# Nanobody mutations against a MutS-like N-terminal domain

The target is a DNA mismatch repair protein MutS-like N-terminal domain-containing protein from Bacteroidota.

Target sequence: MKKNPINKEHYKSFRTIRNKYPGAVVLLKLAGDYTAFGDHAAIIHRLTGHCLSTLPGIGTICSFSFAETDSILHKLVKAGHKVALCEPLEKL

Starting nanobody binder, numbered sequentially: EVQLQASGGGLVQAGGSLRLSCAASGRTISSYNMAWFRQAPGKEREFVTAITAVGGYTSYTDSVKGRFTISRDNAKNTVYLEMNSLKPEDTAVYYCATAQAIVVDGGIDRSDVDYWGQGTQVTVSS

Computed backbone of the complex, before any changes:
């Protein structure tokens, strides 16, 4: 069974970073996984085929392991995207 | 909590080189985005360079690119800054830092720094 630790504080962190860096795809690090939200998750789905899921009160996400993130990051950069890598603005 | 100790500063003539080290304790740095900032007298602390945890991507402020190189050694829990072709305007206290957020090919806002190290003085004489 896969746990999803994503909560509203993590979504707030995403929005804060997105607002500060509006041209960047935001990847939020959570417990060894990275997560993209909303239209950023859709970008990753289109580039890589990683599945989307939906969380109540948060919306669309795409999550991937730390090992997968290196490959995904490379594909994003090759496609010309700026990428923001962030930890939650609160305690991990 | 992580503690960061920068070292390797000193007095050097223009055109010279220095290597700064940032040793971390308390936690491993393998999952942290790491950065160097510097502060000249009377100025605000400014971004110099960063390296991402994932992928090892580096970025540099324009005034140092081609002259400075950031690297990390996760086994030694240490980040390095190799400084070549030093100029008097590089004179500053240099701080290493962890960042909660980093743009892979861009700089880091000071407000995104999570932990600051103690600084090391670099003085470049003309």
């Amino acid at each position: 069974m896969k746990k999803n630790p994503i909560n509203k504080e993590h979504y707030k962190s995403f929005r804060t970073i997105r607002n500060k860096y509006p041209g960047a795809v935001v990847l939020l690090k959570l417990a060894g996984d990275y997560t993209a939200f909303g239209d950023h998750a859709a970008i990753i789905h289109r580039l890589t085929g990683h599945c989307l899921s939906t969380l109540p009160g948060i919306g669309t996400i795409c999550s991937f392991s730390f090992a997968e993130t290196d490959s995904i990051l490379h594909k994003l950069v090759k496609a010309g995207h700026k990428v923001a890598l962030c930890e939650p603005l609160e305690k991990l | 909590e992580v503690q960061l100790q920068a070292s390797g500063g000193g007095l050097v003539q223009a055109g010279g080189s220095l290597r700064l080290s940032c040793a971390a304790s308390g936690r491993t740095i393998s999952s942290y985005n790491m950065a160097w900032f510097r502060q000249a007298p009377g100025k605000e602390r400014e971004f110099v360079t960063a390296i991402t945890a994932v992928g090892g991507y580096t970025s540099y402020t324009d005034s140092v690119k081609g002259r400075f190189t950031i690297s990390r050694d996760n086994a030694k829990n240490t980040v390095y800054l190799e400084m070549n072709s030093l100029k008097p305007e590089d004179t500053a206290v240099y701080y290493c830092a962890t960042a909660q957020a980093i743009v892979v090919d861009g700089g880091i806002d000071r407000s995104d720094v999570d932990y600051w190290g103690q600084g090391t003085q670099v003085t470049v004489s003309s």

All structures and binding effects here are computed estimates that await experimental confirmation.

## Asp105→Gly

Binder Asp105, in CDR3, has no steady target contact. In the model, does glycine here tighten or loosen the complex?

Result: Neither; predicted binding is about the same, and the parent sequence stays. Glycine makes no steady contact either, so the acidic side chain seems dispensable.

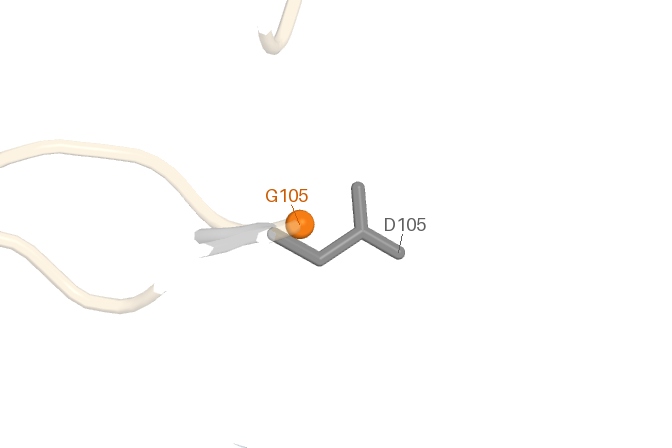
Asp105→Gly, with no target residue near enough to draw; close-ups show old side chains in gray, new ones in orange and target residues in blue. The close-ups each come from a single predicted structure, whose polar contacts are dashed; the text counts only contacts that most of the models share.

## Tyr57→Arg + Ile102→Met + Val103→Ile + Ser111→Ala

Binder Tyr57, in CDR2, rests against target Leu73. In CDR3, Ile102 touches target Leu85 and pairs backbones with it, Val103 contacts target Tyr21, and Ser111 hydrogen-bonds to target Lys20. Is this mutant predicted to be a weaker binder?

Result: Not weaker, just roughly equivalent, so the parent sequence stays. Arg57 adds a salt bridge to target Asp70, and Ile103 also reaches target Lys82 and Ala84. Met102 keeps only the backbone bond, and Ala111 cannot hydrogen-bond through its side chain. Gains and losses may cancel.

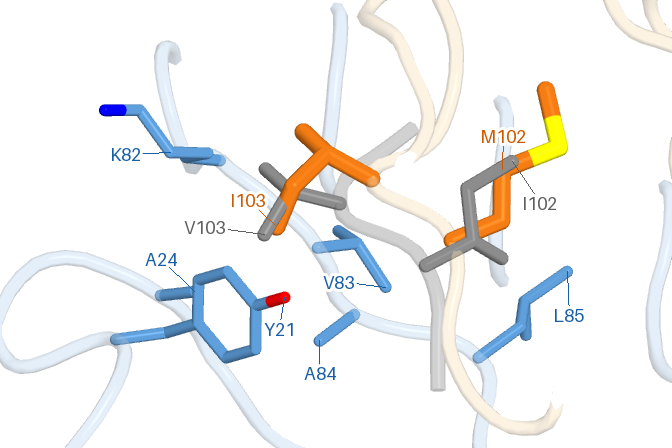
Val103→Ile and Ile102→Met near target Tyr21, Lys82, Ala84 and Leu85.

## Ser31→Phe + Asn33→Ser + Val103→Ile + Val104→Ile

In CDR1, the backbone of binder Ser31 hydrogen-bonds to target Lys29, while Asn33 grazes target Leu85. Val103 touches target Tyr21. Val104 pairs backbones with target Val83 and lies against it and Leu85. Do these mutations reduce the predicted hold?

Result: No, the modelled hold becomes firmer, and this mutant becomes the parent sequence. Phe31 adds contact with target Phe66, Ser33 hydrogen-bonds to target Glu87, and Ile103 extends to target Lys82 and Ala84. Ile104 keeps valine's contacts. Broader nonpolar contact and the new bonds may both help, but no single mutation can take the credit.

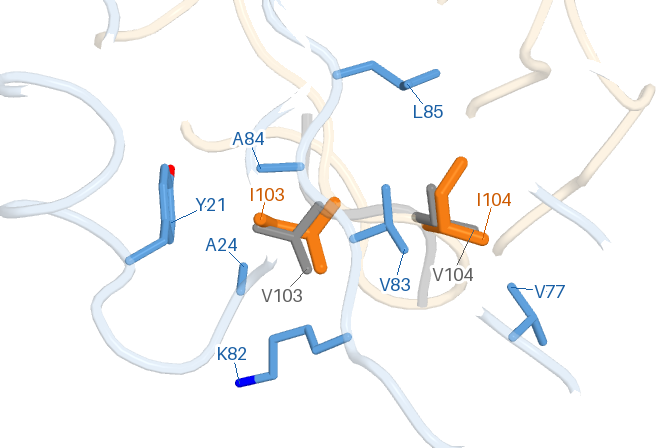
Val103→Ile and Val104→Ile near target Tyr21 and Lys82 through Leu85.

## Ile102→Val

Binder Ile102 meets target Leu85, on a strand, through both side-chain contact and a backbone hydrogen bond. Is valine worth pursuing for binding?

Result: Yes, it is predicted to bind better and joins the parent sequence. Val102 keeps the bond but loses the side-chain contact, so contacts alone do not explain the gain. A smaller β-branched residue may support strand pairing with less crowding.

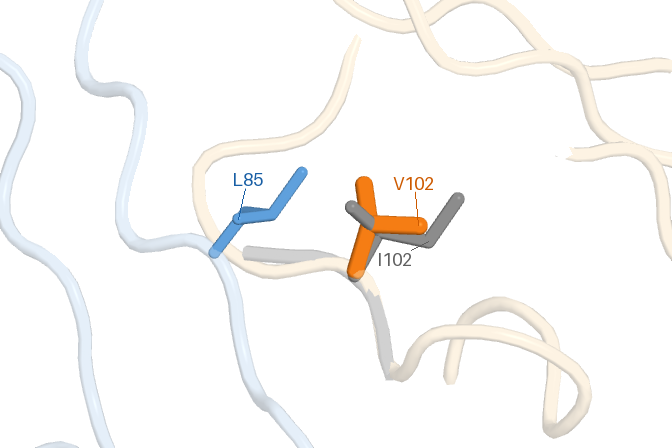
Ile102→Val beside target Leu85.

## Ala53→Met + Tyr57→Leu + Gln100→Arg + Val102→Phe

In CDR2, binder Ala53 touches target Phe66, and Tyr57 lies on target Leu73 and Val77. In CDR3, Gln100 and Val102 pair backbones with target Glu87 and Leu85, respectively. Do these mutations tighten or loosen the modelled complex?

Result: They loosen it greatly in the prediction, and the parent sequence stays. Both backbone bonds survive. Met53 adds target Tyr34, Leu57 trades target Val77 for His74, and binder Val54 loses target Leu73. The added bulk may disturb the fit, though the culprit is unclear.

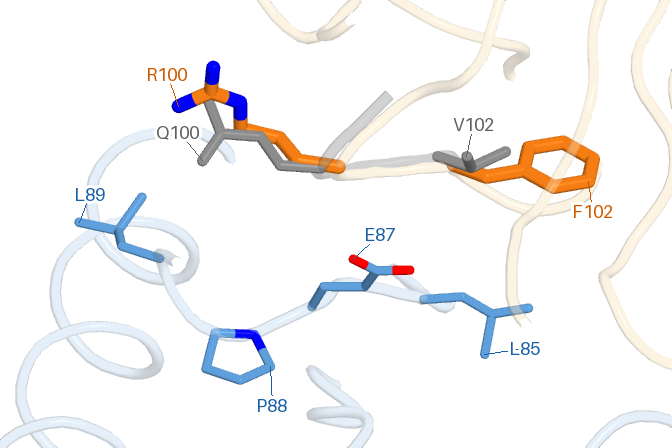
Gln100→Arg and Val102→Phe near target Leu85, Glu87 and Leu89.

## Phe31→Leu + Tyr32→Phe + Ala53→Asn + Gly55→Ser

Binder Phe31 and Ala53 both contact target Phe66, Tyr32 touches target Leu89, and the backbone of Gly55 hydrogen-bonds to target Asp70. Does the model make this mutant a weaker binder?

Result: Yes, it is predicted to be far weaker, and the parent sequence stays. The model cannot place it reliably, so its contacts are unknown. Polar asparagine may suit the target's Phe66 poorly, or the loop may need glycine's flexibility.

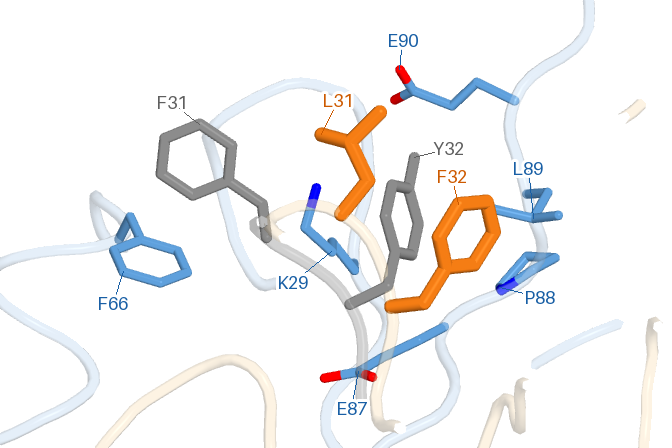
Tyr32→Phe and Phe31→Leu, laid onto the parent sequence's pose, near target Lys29, Phe66 and Leu89.

## Phe31→Met + Ser33→Arg + Ile103→Val + Ile104→Leu

Binder Phe31 touches target Phe66, and Ser33 hydrogen-bonds to target Glu87. Ile103 contacts target Tyr21, Lys82 and Ala84, while Ile104 pairs with target Val83 and touches Leu85. Is the predicted hold reduced?

Result: Yes, the modelled hold is sharply reduced, and the parent sequence stays. No dependable binding arrangement emerges. Arginine might be too long for position 33, but any of these mutations could contribute.

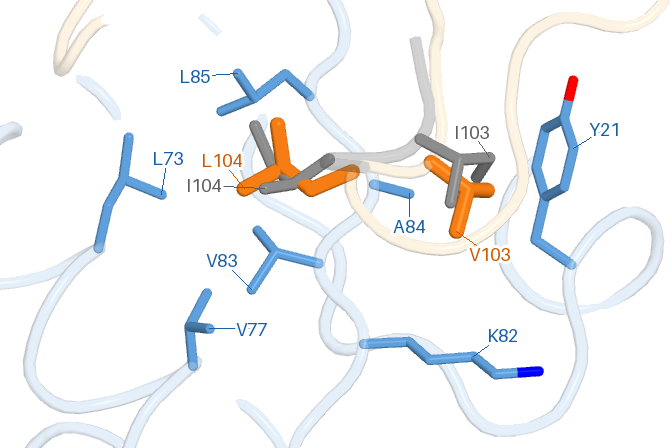
Ile103→Val and Ile104→Leu near target Tyr21, Val83, Ala84 and Leu85.

## Thr52→Ser

Binder Thr52, in CDR2, sits against target Leu85. Is serine, one methyl group smaller, worth pursuing for binding?

Result: Not on this parent sequence, which stays; predicted binding is far worse. Ser52 only brushes target Glu87, and the binder shifts. Binder Val54 gains target Lys29, and Tyr57 gains target Thr69 and a hydrogen bond to Asp70. However, binder Phe31 leaves target Phe66, and hydrogen bonds from Arg27 to target Glu90 and from Ser33's backbone to target Glu87 disappear. The methyl group probably helps hold this parent's orientation.

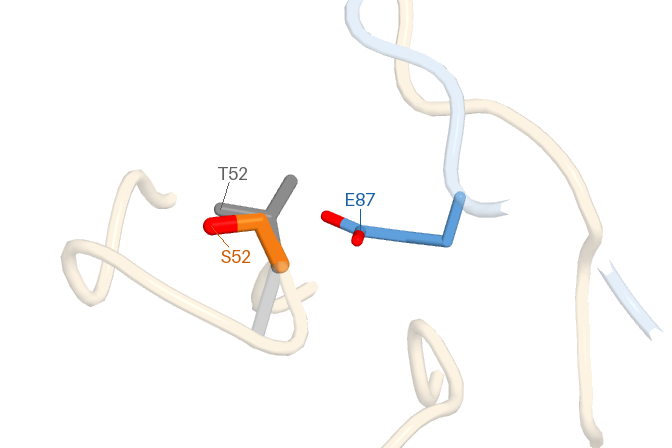
Thr52→Ser near target Glu87, with the old binder laid onto the new pose.

## Ser33→Asn + Thr52→Ser + Asp105→Gly + Ile108→Leu

Binder Ser33 hydrogen-bonds to target Glu87, and Thr52 touches target Leu85. Asp105 and Ile108, in CDR3, lack steady contacts. Does this combination tighten or loosen the modelled complex?

Result: It tightens the predicted complex and becomes the parent sequence. The binder shifts, and Asn33 hydrogen-bonds to the backbone of target Leu85. Ser52, Gly105 and Leu108 only skim the target. Binder Tyr57 gains target Thr69 and hydrogen bonds to Asp70, while Arg27, Phe31 and Tyr32 lose target Glu90, Phe66 and Leu89, respectively.

Ser52 alone is very harmful in the model, so its effect depends on its companions. Asn33 may anchor the shifted orientation, though this mutant does not isolate it.

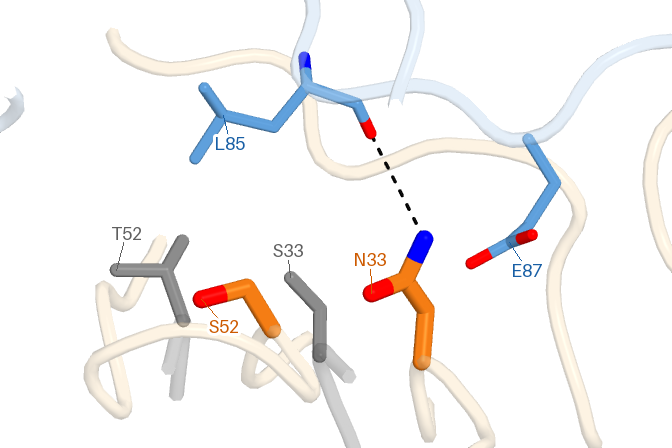
Ser33→Asn and Thr52→Ser near target Leu85 and Glu87.

## Val54→Gln + Tyr57→Ser + Gln100→Tyr + Asp112→Thr

Binder Val54 nestles against target Lys29, Tyr34 and Phe66. Tyr57 contacts target Thr69, Asp70, Leu73 and Leu85, and Gln100 pairs backbones with target Glu87. Asp112, in CDR3, forms a salt bridge with target Lys20 and a hydrogen bond with Tyr21. Is weaker binding expected?

Result: Yes, far weaker binding is predicted, and the parent sequence stays. The mutant's placement is too uncertain to assign contacts. Removing a nonpolar side chain, an aromatic ring and a charge probably undermines several anchors at once.

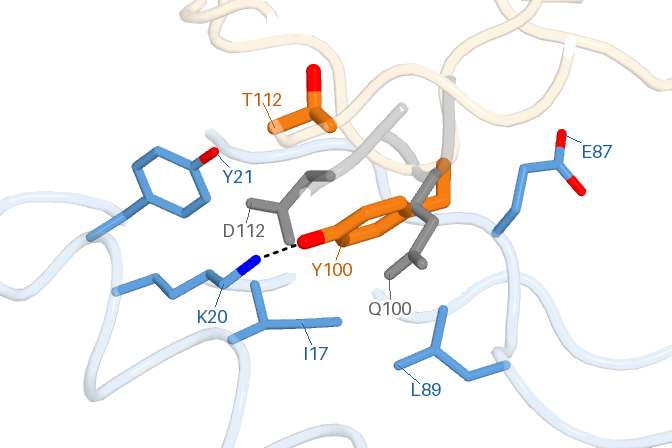
Gln100→Tyr and Asp112→Thr near target Lys20, Tyr21 and Glu87.

## Phe31→Leu + Val102→Leu + Ile104→Phe + Leu108→Ile

Binder Phe31 touches target Lys91 and bonds through its backbone to Lys29. Val102 and Ile104 pair with target Leu85 and Val83, with Ile104 lying against both. Leu108 grazes target Tyr21. Do these mutations reduce the modelled hold?

Result: Yes, the predicted hold drops steeply, and the parent sequence stays. Leu31 loses both contacts, Ile108 has no steady contact, and binder Asp109 loses its bond to target Tyr21. Backbone pairing persists, but Phe104's side chain meets target Leu73 and Val77 instead. The target strand may prefer compact β-branched partners.

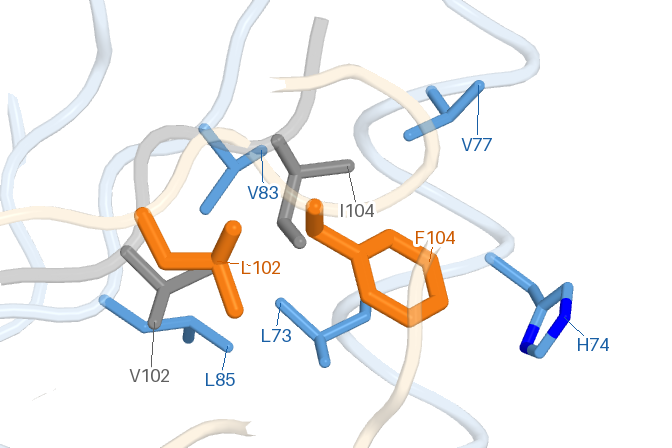
Ile104→Phe and Val102→Leu near target Leu73, Val77, Val83 and Leu85.

## Ala53→Trp + Val102→Ile + Asp109→Leu + Asp112→Leu

Binder Ala53 skims target Lys29, and Val102 pairs with target Leu85. In CDR3, Asp109 and Asp112 both touch target Lys20 and hydrogen-bond to Tyr21, with Asp112 supplying the salt bridge. Is this mutant worth pursuing for binding?

Result: No, it is predicted to bind far worse, and the parent sequence stays. Trp53 contacts target Lys29, Tyr34 and Phe66 as binder Val54 and Tyr57 change partners, and Ile102 regains side-chain contact with target Leu85. Both leucines merely touch target Tyr21. The added nonpolar contact probably cannot replace the lost polar bonds.

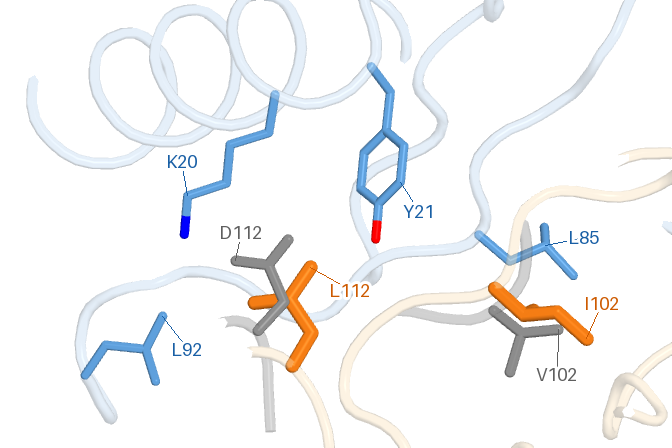
Asp112→Leu and Val102→Ile near target Lys20, Tyr21 and Leu85.

## Asn33→Met

Binder Asn33 hydrogen-bonds to the backbone of target Leu85. Does methionine tighten or loosen the modelled complex?

Result: It loosens the predicted complex greatly, and the parent sequence stays. Met33 lies against target Leu85 and Cys86 but forms no hydrogen bond. This single mutation suggests that the target backbone here needs a polar partner.

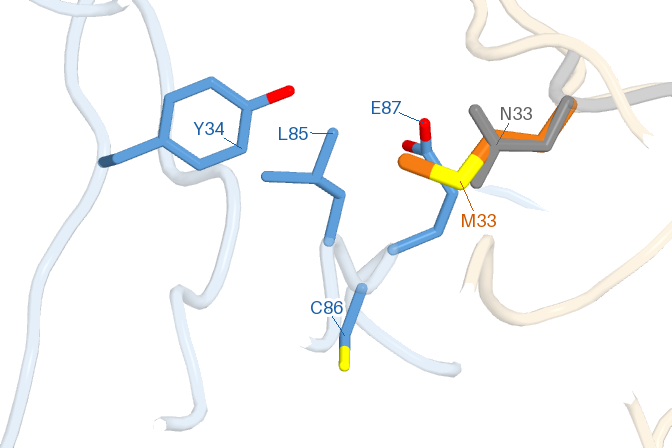
Asn33→Met near target Tyr34, Leu85, Cys86 and Glu87.

## Phe31→Asn + Asn33→Gly + Ile103→Val + Leu108→Gly

Binder Phe31 engages target Lys29 and Lys91, and Asn33 bonds to target Leu85. Ile103 touches target Tyr21 and Ala84, while Leu108 brushes Tyr21. Is this mutant predicted to be a weaker binder?

Result: Yes, far weaker in the model, and the parent sequence stays. Val103 and Gly108 keep their predecessors' contacts, but Asn31 loses target Lys91 and Gly33 loses the hydrogen bond. Binder Ile104 and Asp112 also sit less closely on target Val83 and Lys20. The missing bond at position 33 plausibly contributes.

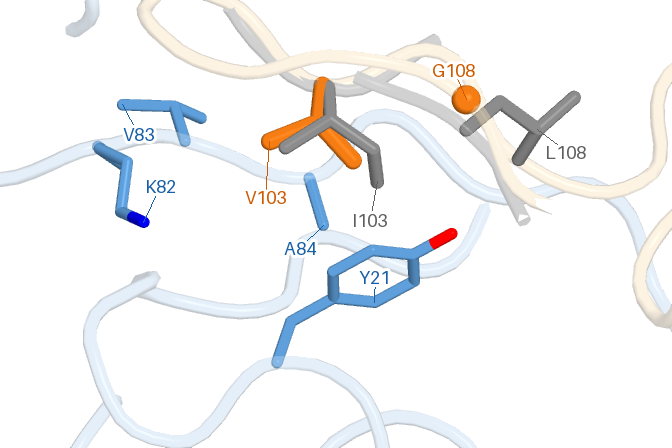
Ile103→Val and Leu108→Gly near target Tyr21, Val83 and Ala84.

## Phe31→Gln + Asn33→Tyr + Tyr57→Arg + Gly106→Gln

Binder Phe31 engages target Lys29 and Lys91, and Asn33 bonds to target Leu85. Tyr57 hydrogen-bonds to target Asp70 amid broad contacts, and Gly106, in CDR3, grazes target Lys82. Is the predicted hold reduced?

Result: Yes, the modelled hold is much reduced, and the parent sequence stays. Tyr33 keeps the hydrogen bond, and Gln106 adds one to target Lys82. However, Gln31 makes only glancing contacts, Arg57 has just a salt bridge to target Asp70, and binder Ser111 loses its bond to target Lys20. Arginine is tolerated in an earlier combination, so tyrosine's ring may matter more in this orientation.

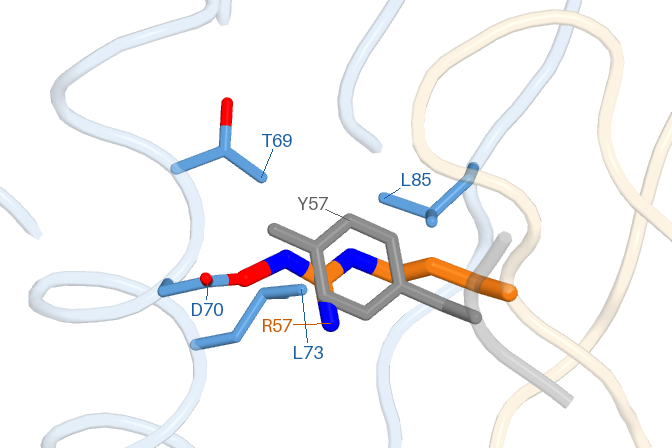
Tyr57→Arg near target Thr69, Asp70, Leu73 and Leu85.

## Ile104→Glu + Gly107→Arg + Leu108→Phe + Ser111→Gln

Within CDR3, binder Ile104 lies on target Val83 and Leu85, Gly107 and Leu108 skim target Tyr21, and Ser111 hydrogen-bonds to target Lys20. Is this mutant worth pursuing for binding?

Result: No, predicted binding is far worse, and the parent sequence stays. The model settles on no trustworthy complex. Placing a charge against the target's nonpolar Val83 and Leu85 is a plausible cause, though the other enlarged side chains could also interfere.

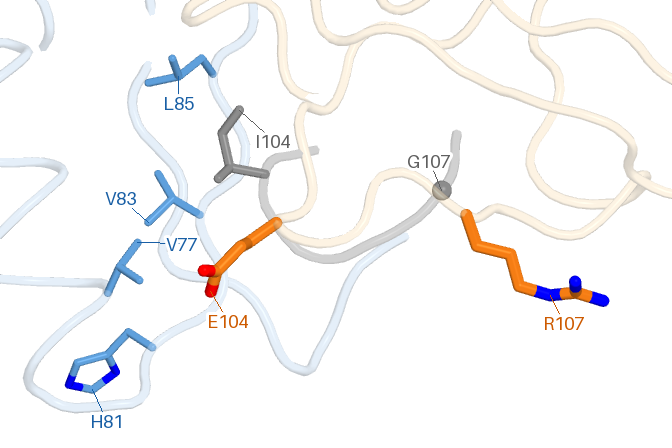
Ile104→Glu and Gly107→Arg near target Val77, His81, Val83 and Leu85.

## The best design

The best design carries Ser31→Phe + Thr52→Ser + Ile102→Val + Val103→Ile + Val104→Ile + Asp105→Gly + Ile108→Leu, with Asn33 restored. It is predicted to bind far better than the start, with a confidently modelled interface.

Final sequence: EVQLQASGGGLVQAGGSLRLSCAASGRTISFYNMAWFRQAPGKEREFVTAISAVGGYTSYTDSVKGRFTISRDNAKNTVYLEMNSLKPEDTAVYYCATAQAVIIGGGLDRSDVDYWGQGTQVTVSS

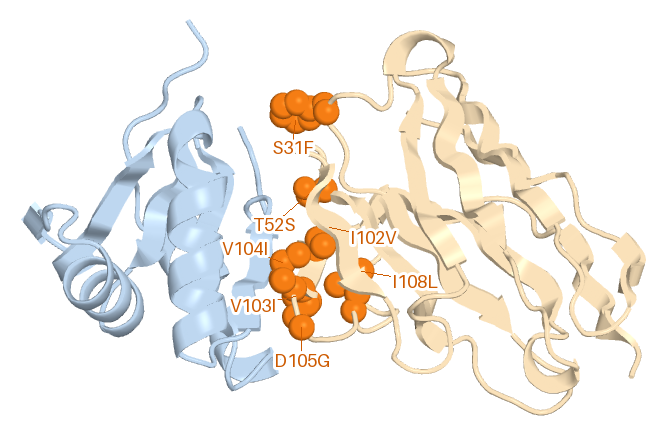
The final complex, with the target in pale blue, the binder in pale orange and side chains that differ from the start as orange spheres.

## What this target wants

The predictions favor a CDR3 whose backbone pairs with target Val83, Leu85 and Glu87 through binder positions 104, 102 and 100. Compact β-branched side chains suit this stretch: valine at 102 and, on less direct evidence, isoleucine at 103 and 104. Binder Asn33 adds a hydrogen bond to the same target strand.

Around this core, the predictions favor binder Phe31 near target Lys91, a small nonpolar Val54 against target Tyr34 and Phe66, and Tyr57, whose ring and hydroxyl suit target Leu73 and Asp70. Binder Asp109, Ser111 and Asp112 supply polar and acidic partners for target Lys20 and Tyr21.

The clearest things to avoid, according to the model, are methionine at binder position 33 and Ser52 without its accompanying mutations. Bulk at 53 or 102, charge at 104 and loss of the aspartates at 109 and 112 also look unfavorable, though each appears only in combination with other mutations.